# Mutating a nanobody against a Roadblock/LC7 protein

The starting design was a 118-residue nanobody, modelled against a helix and neighbouring loops of a Roadblock/LC7 domain-containing protein from Nitrososphaerota.

Target sequence: MNFDELCGKVMNIDSEIRFAGILDKNGQLVSGGYKDGLSSHLLSDESKMSFHYASKAWESRMNLSHRVGKERFSIVEFEKVKQISVPVDAHNILLVSVEPKVEHNKIVTGILSLLNPA

Starting nanobody: QVQLVESGGGLVQAGGSLRLSCAASGSISSLLRNGWYRQAPGKERELVAAIYKYGGSTYYADSVKGRFTISRDNAKNTVYLQMNSLKPEDTAVYYCAAKESWQSDDYWGQGTQVTVSS

Modelled complex:
Amino acid sequence: MNFDELCGKVMNIDSEIRFAGILDKNGQLVSGGYKDGLSSHLLSDESKMSFHYASKAWESRMNLSHRVGKERFSIVEFEKVKQISVPVDAHNILLVSVEPKVEHNKIVTGILSLLNPA
Amino acid sequence: QVQLVESGGGLVQAGGSLRLSCAASGSISSLLRNGWYRQAPGKERELVAAIYKYGGSTYYADSVKGRFTISRDNAKNTVYLQMNSLKPEDTAVYYCAAKESWQSDDYWGQGTQVTVSS
């Protein structure tokens, strides 16, 4: 499944998803983006900062993999947004932002099913 | 290169309906996202509706939810906007747009005028 297809299908998991995108190790957005109606110029700049920090946090967690195994997913919940991250390969991570009220288990399960179809 | 041509605009009384068509010169099935935008005199262009290749998910601006429906017909290489319960506020030039991938620029049509009289 290519990244454009993955991001599109992830967007369909729940109507409250705000963003689905693939970041490389440098925090560059290589596919996906904000759901229509949610993007702005100012949010784009803040999203770039957020992408950089997400990439660095993932890099730090990868440094522990020889001790605790490979990351399956991570969730950071803020008062106004949840961020879910899922490694998709050795160089890329899927970042998903949702409204805080959303049940994140549904979204995590949906993402993992898309990455590991039966 | 994809060329987009809108049709179906015109003058209609409030409460009426119109169907806009956007014919594509290339294969519509290769396009990630098709959208309808509108621009009223003195206003910025706004996204009205969008439809995505993967999963068929849609977006509607709050001002048109429940009244407008976007659809794709891959066999006819055409995207439609069904506009019901039209209001004078819907008066604008309507543009269809398409993009091939999340990171690509949009292709744009020339626009079609919709005028809703009271």

Two of the nanobody's binding loops, CDR2 and CDR3, made most of the contacts. With each chain numbered sequentially, CDR2's Tyr54 lay against Asp4, Glu5 and Gly8 of the target helix, and Ser57 hydrogen-bonded to target Asn12. In CDR3, Trp102 spanned the helix and the target loop around Gly32, while Gln103 rested on target Val30. The target's Asp36 formed a salt bridge with Arg33 of CDR1 and also met the binder's Leu47, Tyr52 and Tyr59.

All structures were predicted, and each outcome reflects a computed rating of the interface, not a measurement.

## Y54I and G55P

The first mutant, Y54I with G55P, was predicted to weaken binding greatly, so the starting design stayed. No reliable pose emerged. Isoleucine may have covered the target helix less well than tyrosine's flat ring, or proline may have strained CDR2 where glycine had been flexible.

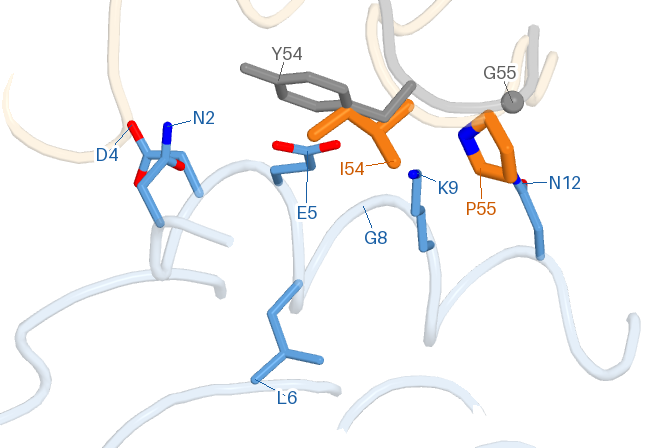
Y54I and G55P laid onto the earlier pose near target Asp4, Glu5, Gly8 and Asn12, with old side chains gray, new ones orange and target residues blue. Dashes in these pictures mark polar contacts in a single prediction; the text follows the consensus of the predictions, so the two can differ.

## G55I and G56V

Replacing two CDR2 glycines through G55I and G56V gave a better predicted binder, which became the running best. The glycines had offered almost no contact. Now Ile55 lay against target Gly8, Met11 and Lys35, while Val56 met Asn12 through packing and a backbone hydrogen bond, although the binder's Trp102 lost touch with Met11. The two nonpolar side chains probably helped by covering more of the helix.

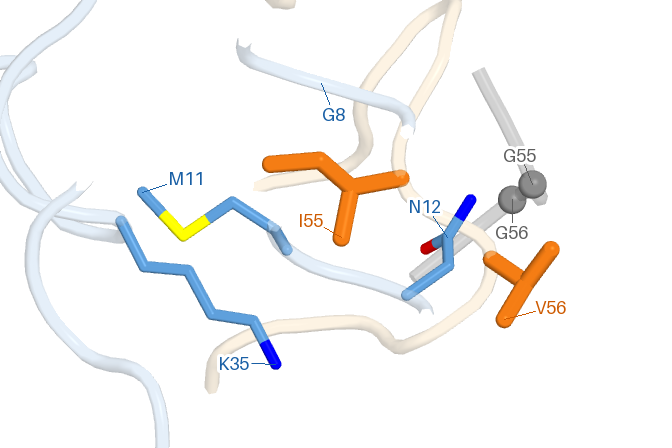
G55I and G56V beside target Gly8, Met11, Asn12 and Lys35, with the old binder laid onto the new pose.

## A50I and Y54D

With A50I and Y54D, the modelled interaction got much weaker, and both were dropped. The binder's Ala50 had made no consistent contact, but Tyr54 had rested on the acidic target residues Asp4 and Glu5. An aspartate there could be repelled, though no dependable pose was available to confirm it.

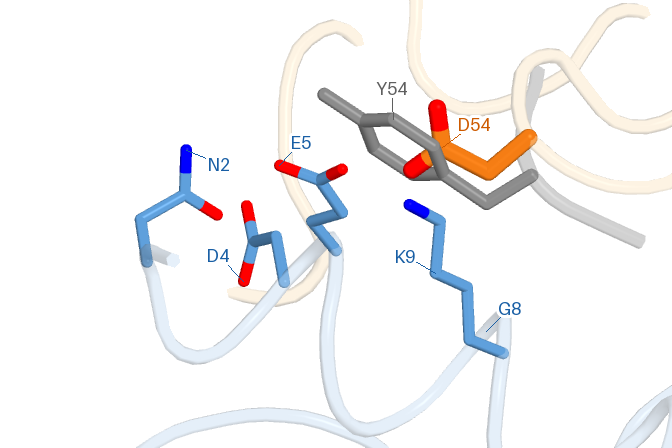
Y54D overlaid on the earlier pose near target Asp4, Glu5, Gly8 and Lys9.

## Y52F and Q103E

The Y52F and Q103E mutant ranked far lower and could not be placed with confidence. In the running best, Tyr52 had hydrogen-bonded to the backbone of target Lys35, and Gln103 to that of Gly32. Phenylalanine lacks the hydroxyl and glutamate trades an amide for a negative charge, so either mutation could have cost a hydrogen bond.

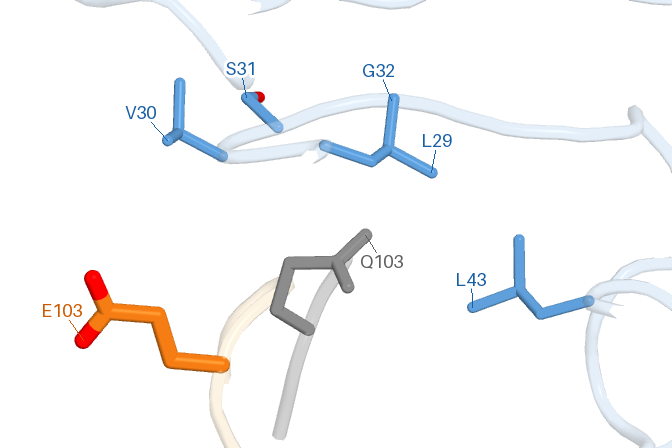
Q103E on the earlier pose, next to target Leu29, Val30, Ser31 and Gly32.

## E100P and Q103I

E100P and Q103I, both in CDR3, were predicted to boost binding greatly and were carried forward. Ile103 kept contact with target Val30 but gave up Leu29 and the hydrogen bond to Gly32. Pro100, like the glutamate before it, only grazed target Asp4. Elsewhere, the binder's Tyr52 regained its packing against Asp36.

These contacts hardly explain so large a gain. Proline may have stiffened the loop or removed an unwelcome charge near Asp4, and isoleucine may have suited the nonpolar Val30.

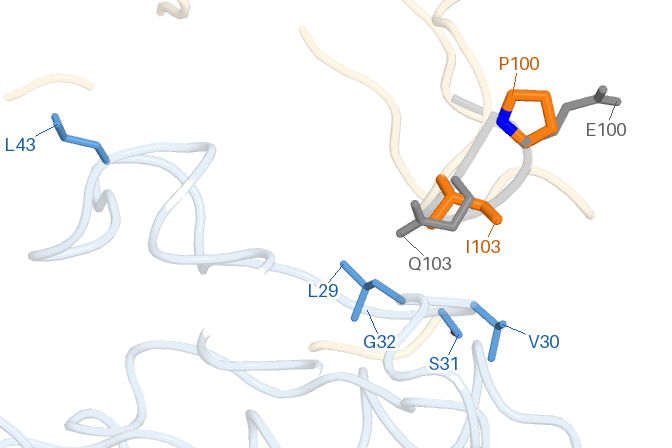
Q103I and E100P with target Leu29, Val30, Ser31 and Gly32.

## L32F and Y59T

Combining L32F with Y59T made a far poorer predicted binder, with no trustworthy pose. The binder's Tyr59 had covered target Asp36 and Gly37, which a short threonine might not reach. Leu32 in CDR1 had only brushed target Asp4, but a bulkier ring could have disturbed its own loop.

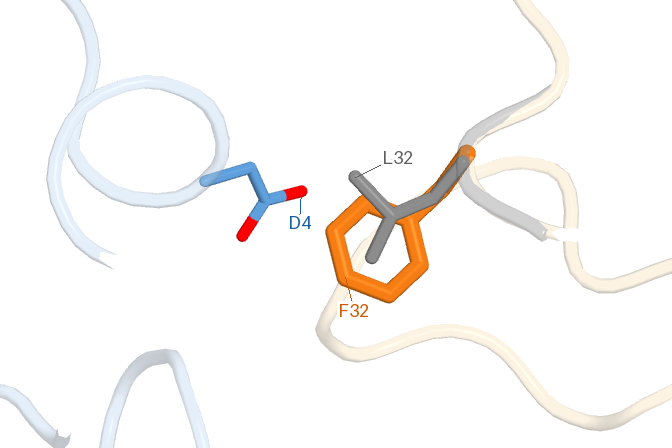
L32F superimposed on the earlier pose beside target Asp4.

## Y52R and V56G

Y52R and V56G were predicted to diminish binding sharply, and neither was kept. Arginine can pair with an aspartate, but here it replaced a tyrosine that both lay against target Asp36 and hydrogen-bonded to it. Glycine removed the side chain that had met target Asn12. Either loss might explain why the mutant found no convincing placement.

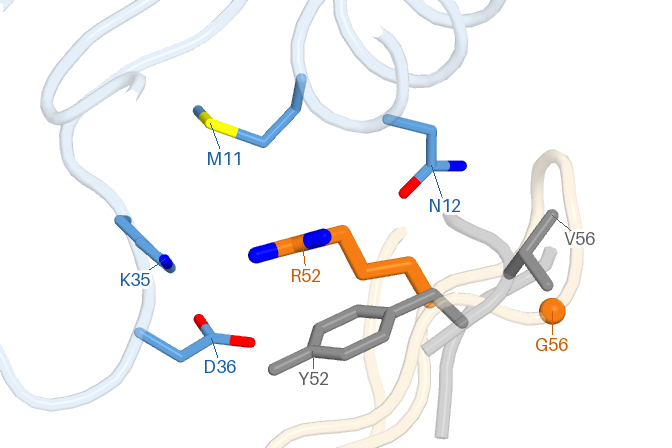
Y52R and V56G with target Met11, Asn12, Lys35 and Asp36.

## Y54K and I55Q

The modelled interaction became far weaker with Y54K and I55Q, and the pose was uncertain. Together, the binder's Tyr54 and Ile55 had covered the target helix around Gly8, with Ile55 reaching Met11. Glycine leaves the helix backbone exposed, and two flexible polar chains probably fitted that surface less snugly.

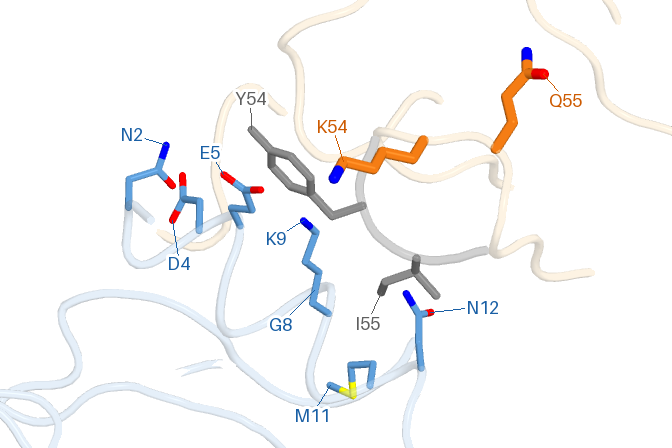
Y54K and I55Q on the earlier pose, along target Asp4, Glu5, Gly8, Met11 and Asn12.

## Y54I and Y59F

Pairing Y54I with Y59F produced a mutant that ranked far lower and lacked a reliable pose. Phenylalanine preserved the ring that had lain on target Asp36 and Gly37, whereas isoleucine removed the one on the helix. That made Y54I the more obvious suspect, though it was never tested alone.

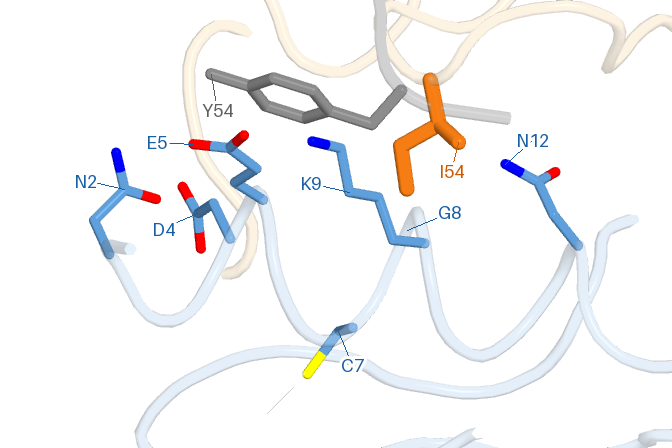
Y54I placed on the earlier pose near target Asp4, Glu5, Gly8 and Asn12.

## L32A and Y59F

L32A with Y59F was predicted to weaken binding greatly, leaving the running best unchanged. The contacts offer little explanation: binder Leu32 had scarcely reached target Asp4, position 59 lost only a hydroxyl, and the new pose was too uncertain to read. Perhaps leucine supported the shape of CDR1.

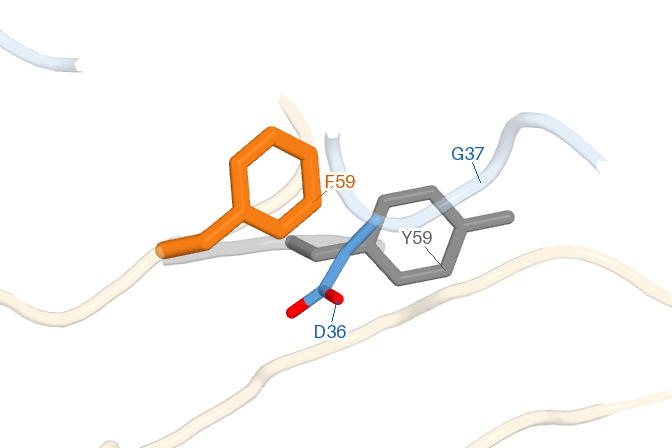
Y59F beside target Asp36 and Gly37.

## V56Q and W102Y

A much poorer predicted binder resulted from V56Q and W102Y. The binder's Trp102 had hydrogen-bonded to the backbone of target Asp4 and lain across Asp4, Cys7, Ser31, Gly32 and Gly33. Tyrosine's smaller ring may not have bridged helix and loop, and glutamine may have upset the fit at target Asn12. The mutant had no credible pose.

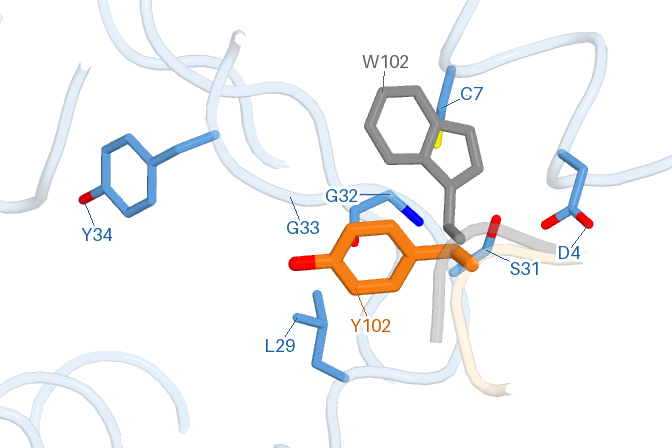
W102Y overlaid on the earlier pose among target Asp4, Cys7, Ser31, Gly32 and Gly33.

## Y59F and S101R

Y59F and S101R were predicted to strengthen binding, and this mutant became the running best. Where Ser101 had only skimmed target Asp4, Arg101 lay against it and formed a salt bridge. Phe59 retained tyrosine's contacts with target Asp36 and Gly37, and Ile103 now reached target Leu29. The new charge pair is a plausible source of the gain, but the two mutations were not separated.

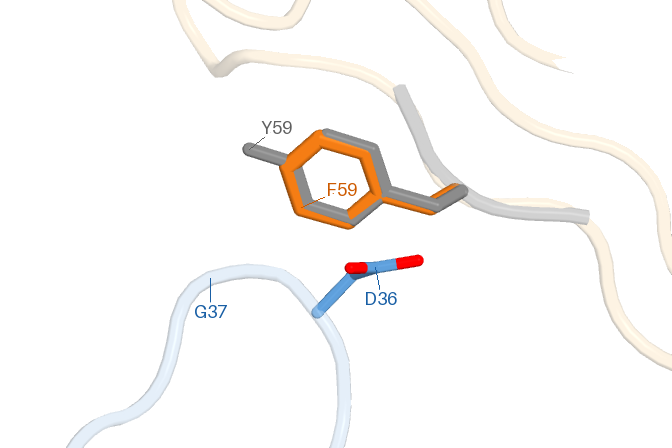
Y59F at target Asp36 and Gly37.

## Y54L and F59N

After Y54L and F59N, the modelled interaction was much weaker and no clear pose remained. This pair removed two binder rings, one from target Glu5, Gly8 and Lys9 and the other from Asp36 and Gly37. Both patches include a glycine, and smaller side chains probably left them poorly covered.

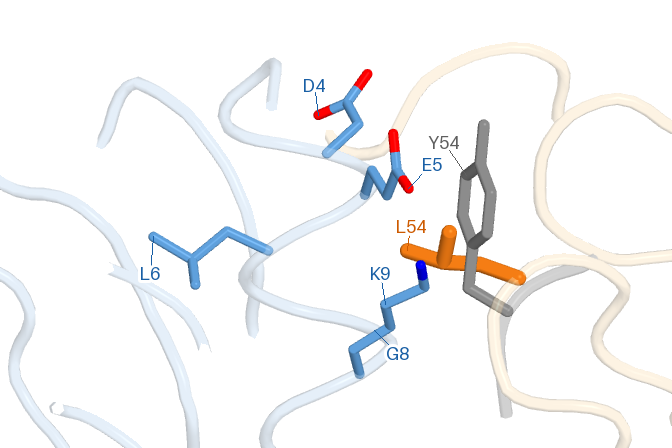
Y54L on the earlier pose, facing target Glu5, Gly8 and Lys9.

## F59Y and I103R

The mutant carrying F59Y and I103R ranked far lower, with its placement unresolved. Tyrosine had been accommodated at binder position 59 before. Arginine, however, brought a long, charged chain to where Ile103 had met target Leu29, Val30 and Ser31, a largely nonpolar patch that may have suited it poorly.

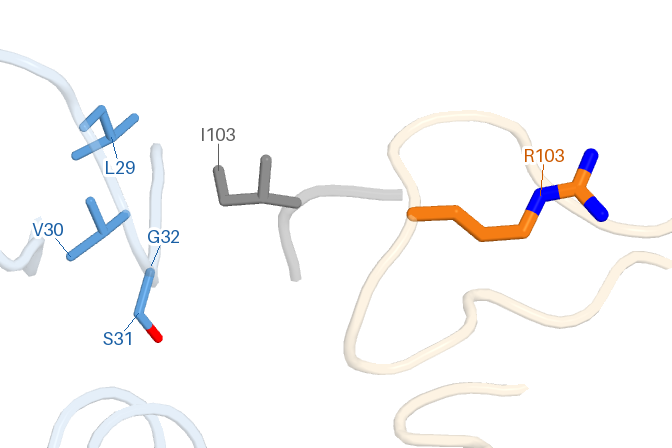
I103R laid onto the earlier pose by target Leu29, Val30 and Ser31.

## R33S and Y54W

R33S and Y54W were predicted to diminish binding greatly. Trp54 still met target Glu5, Gly8 and Asn12, but Ser33 could not replace the salt bridge to Asp36. The pose shifted, and the binder's Leu47 lost its packing on Asp36 and Tyr52 its hydrogen bond there. New contacts with target Cys7, Leu38 and Ser39 did not compensate, suggesting that the cluster around Asp36 had been an anchor.

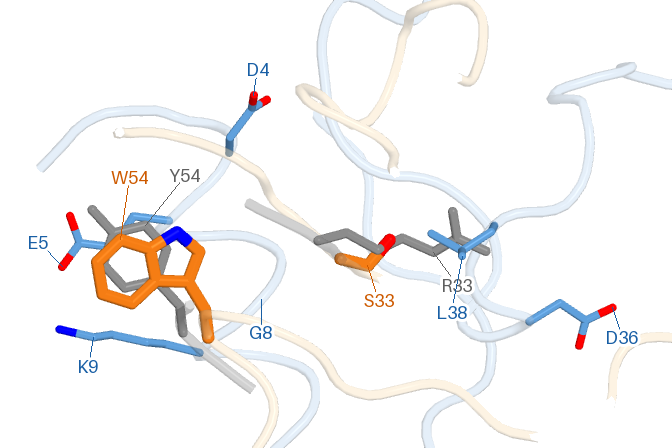
Y54W and R33S with target Glu5, Gly8, Asp36 and Leu38.

## R33N and R101G

Together, R33N and R101G yielded a far poorer predicted binder that could not be positioned reliably. The two arginines had formed salt bridges with target Asp36 and Asp4, respectively. Neutral replacements could supply neither, which probably accounted for the decline.

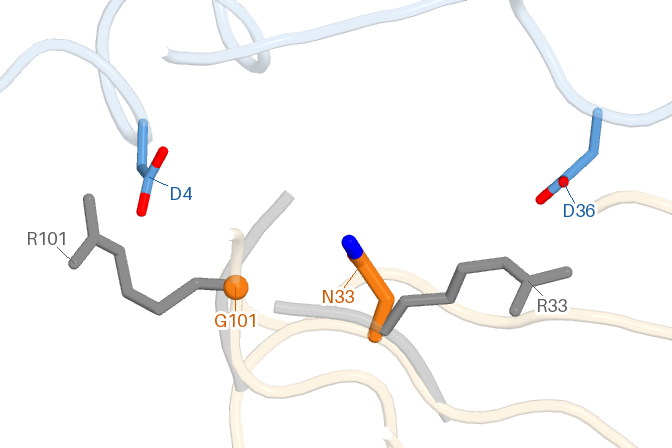
R101G and R33N on the earlier pose, with target Asp4 and Asp36.

## F59Y and I103Q

Restoring two starting residues with F59Y and I103Q made the modelled interaction far weaker. Polar glutamine may have matched target Leu29 and Val30 less well than isoleucine. Still, both restored residues had made contacts in earlier designs, so the absence of a dependable pose hints that their effect depended on the surrounding sequence.

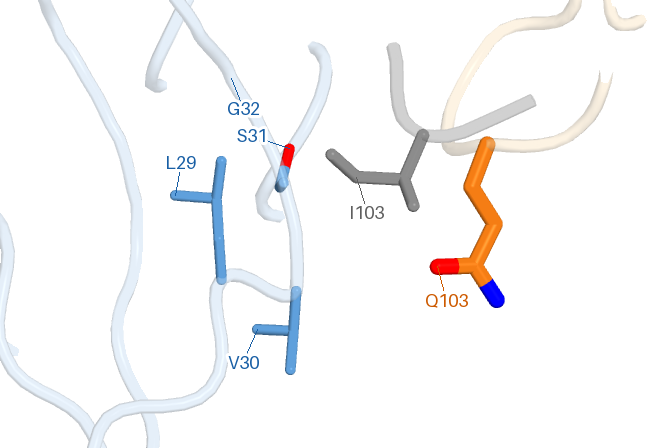
I103Q superimposed on the earlier pose near target Leu29, Val30, Ser31 and Gly32.

## A50S and Y54R

With A50S and Y54R, the design ranked far lower. Ser50 gained a hydrogen bond to target Asp36, but Arg54 gave up tyrosine's packing on the helix and merely brushed Asn12. The pose moved, and the binder's Ile55 lost target Met11. The added hydrogen bond apparently could not offset the looser fit along the helix.

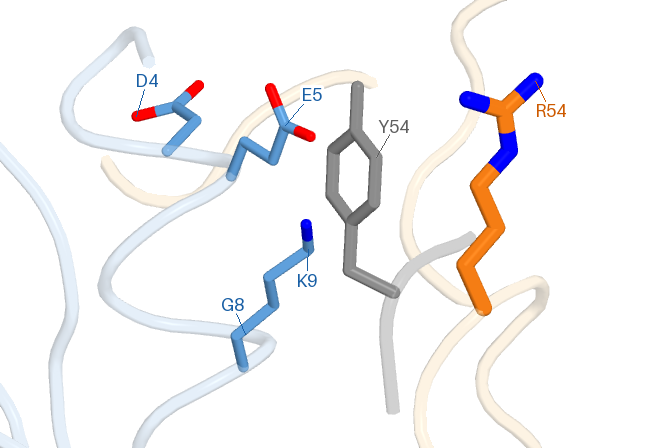
Y54R with target Asp4, Glu5, Gly8 and Lys9.

## I55G and R101S

The reversions I55G and R101S were predicted to weaken binding greatly and were discarded. Gly55 made a backbone hydrogen bond to target Asn12 but no longer covered Gly8 and Met11, while Ser101 lost the salt bridge to Asp4. The binder's Tyr54 also lost Gly8 and Lys9. Its Val56 picked up Gly8, and Trp102 picked up Cys7 and Met11, but these seem to have been inadequate substitutes.

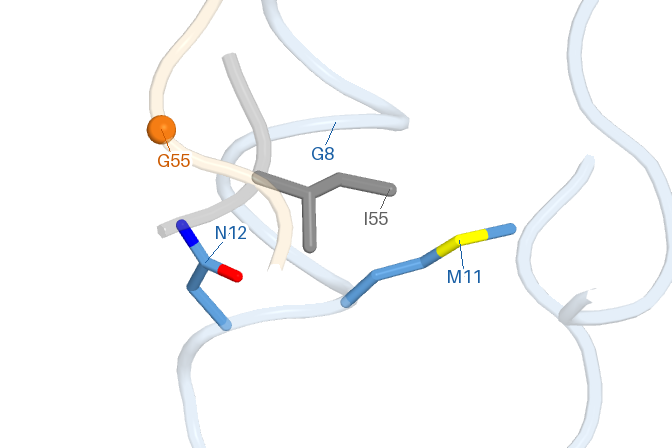
I55G beside target Gly8, Met11 and Asn12.

## The final design

The best design overall came from the Y59F and S101R mutant and carried G55I, G56V, Y59F, E100P, S101R and Q103I. It ranked far higher than the start, with a confidently predicted interface.

Final sequence: QVQLVESGGGLVQAGGSLRLSCAASGSISSLLRNGWYRQAPGKERELVAAIYKYIVSTFYADSVKGRFTISRDNAKNTVYLQMNSLKPEDTAVYYCAAKPRWISDDYWGQGTQVTVSS

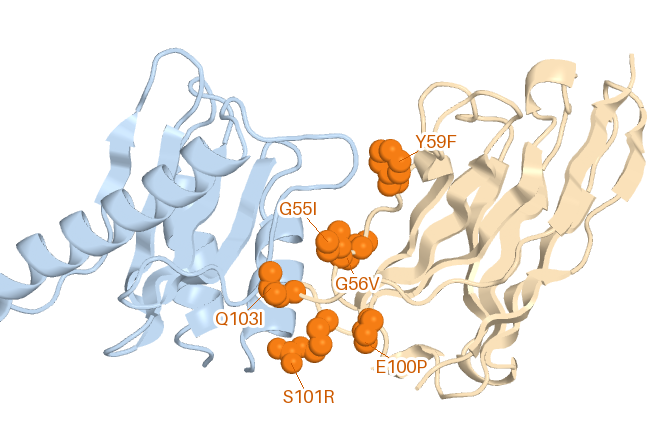
The whole final complex, with the target pale blue, the binder pale orange and side chains that differ from the start as orange spheres.

## What this target wants from a binder

The predictions favored a positive partner for each of two target aspartates: binder Arg33 for Asp36, supported by Leu47 and a hydrogen-bonding Tyr52, and Arg101 for Asp4. Along the target helix, they favored tyrosine at binder position 54 and branched nonpolar side chains at 55 and 56, covering Gly8, Met11 and Asn12. At the target loops, they favored Trp102 bridging from the helix, isoleucine at 103 against Leu29 and Val30, and an aromatic ring at 59 over Asp36 and Gly37.

Designs ranked lower when they replaced the binder's Leu32, Arg33, Tyr52, Tyr54 or Trp102, put a charge at 54 or 103, or shrank position 59 to a small polar residue. Because every mutation came with a partner, these preferences remain inferences about individual positions.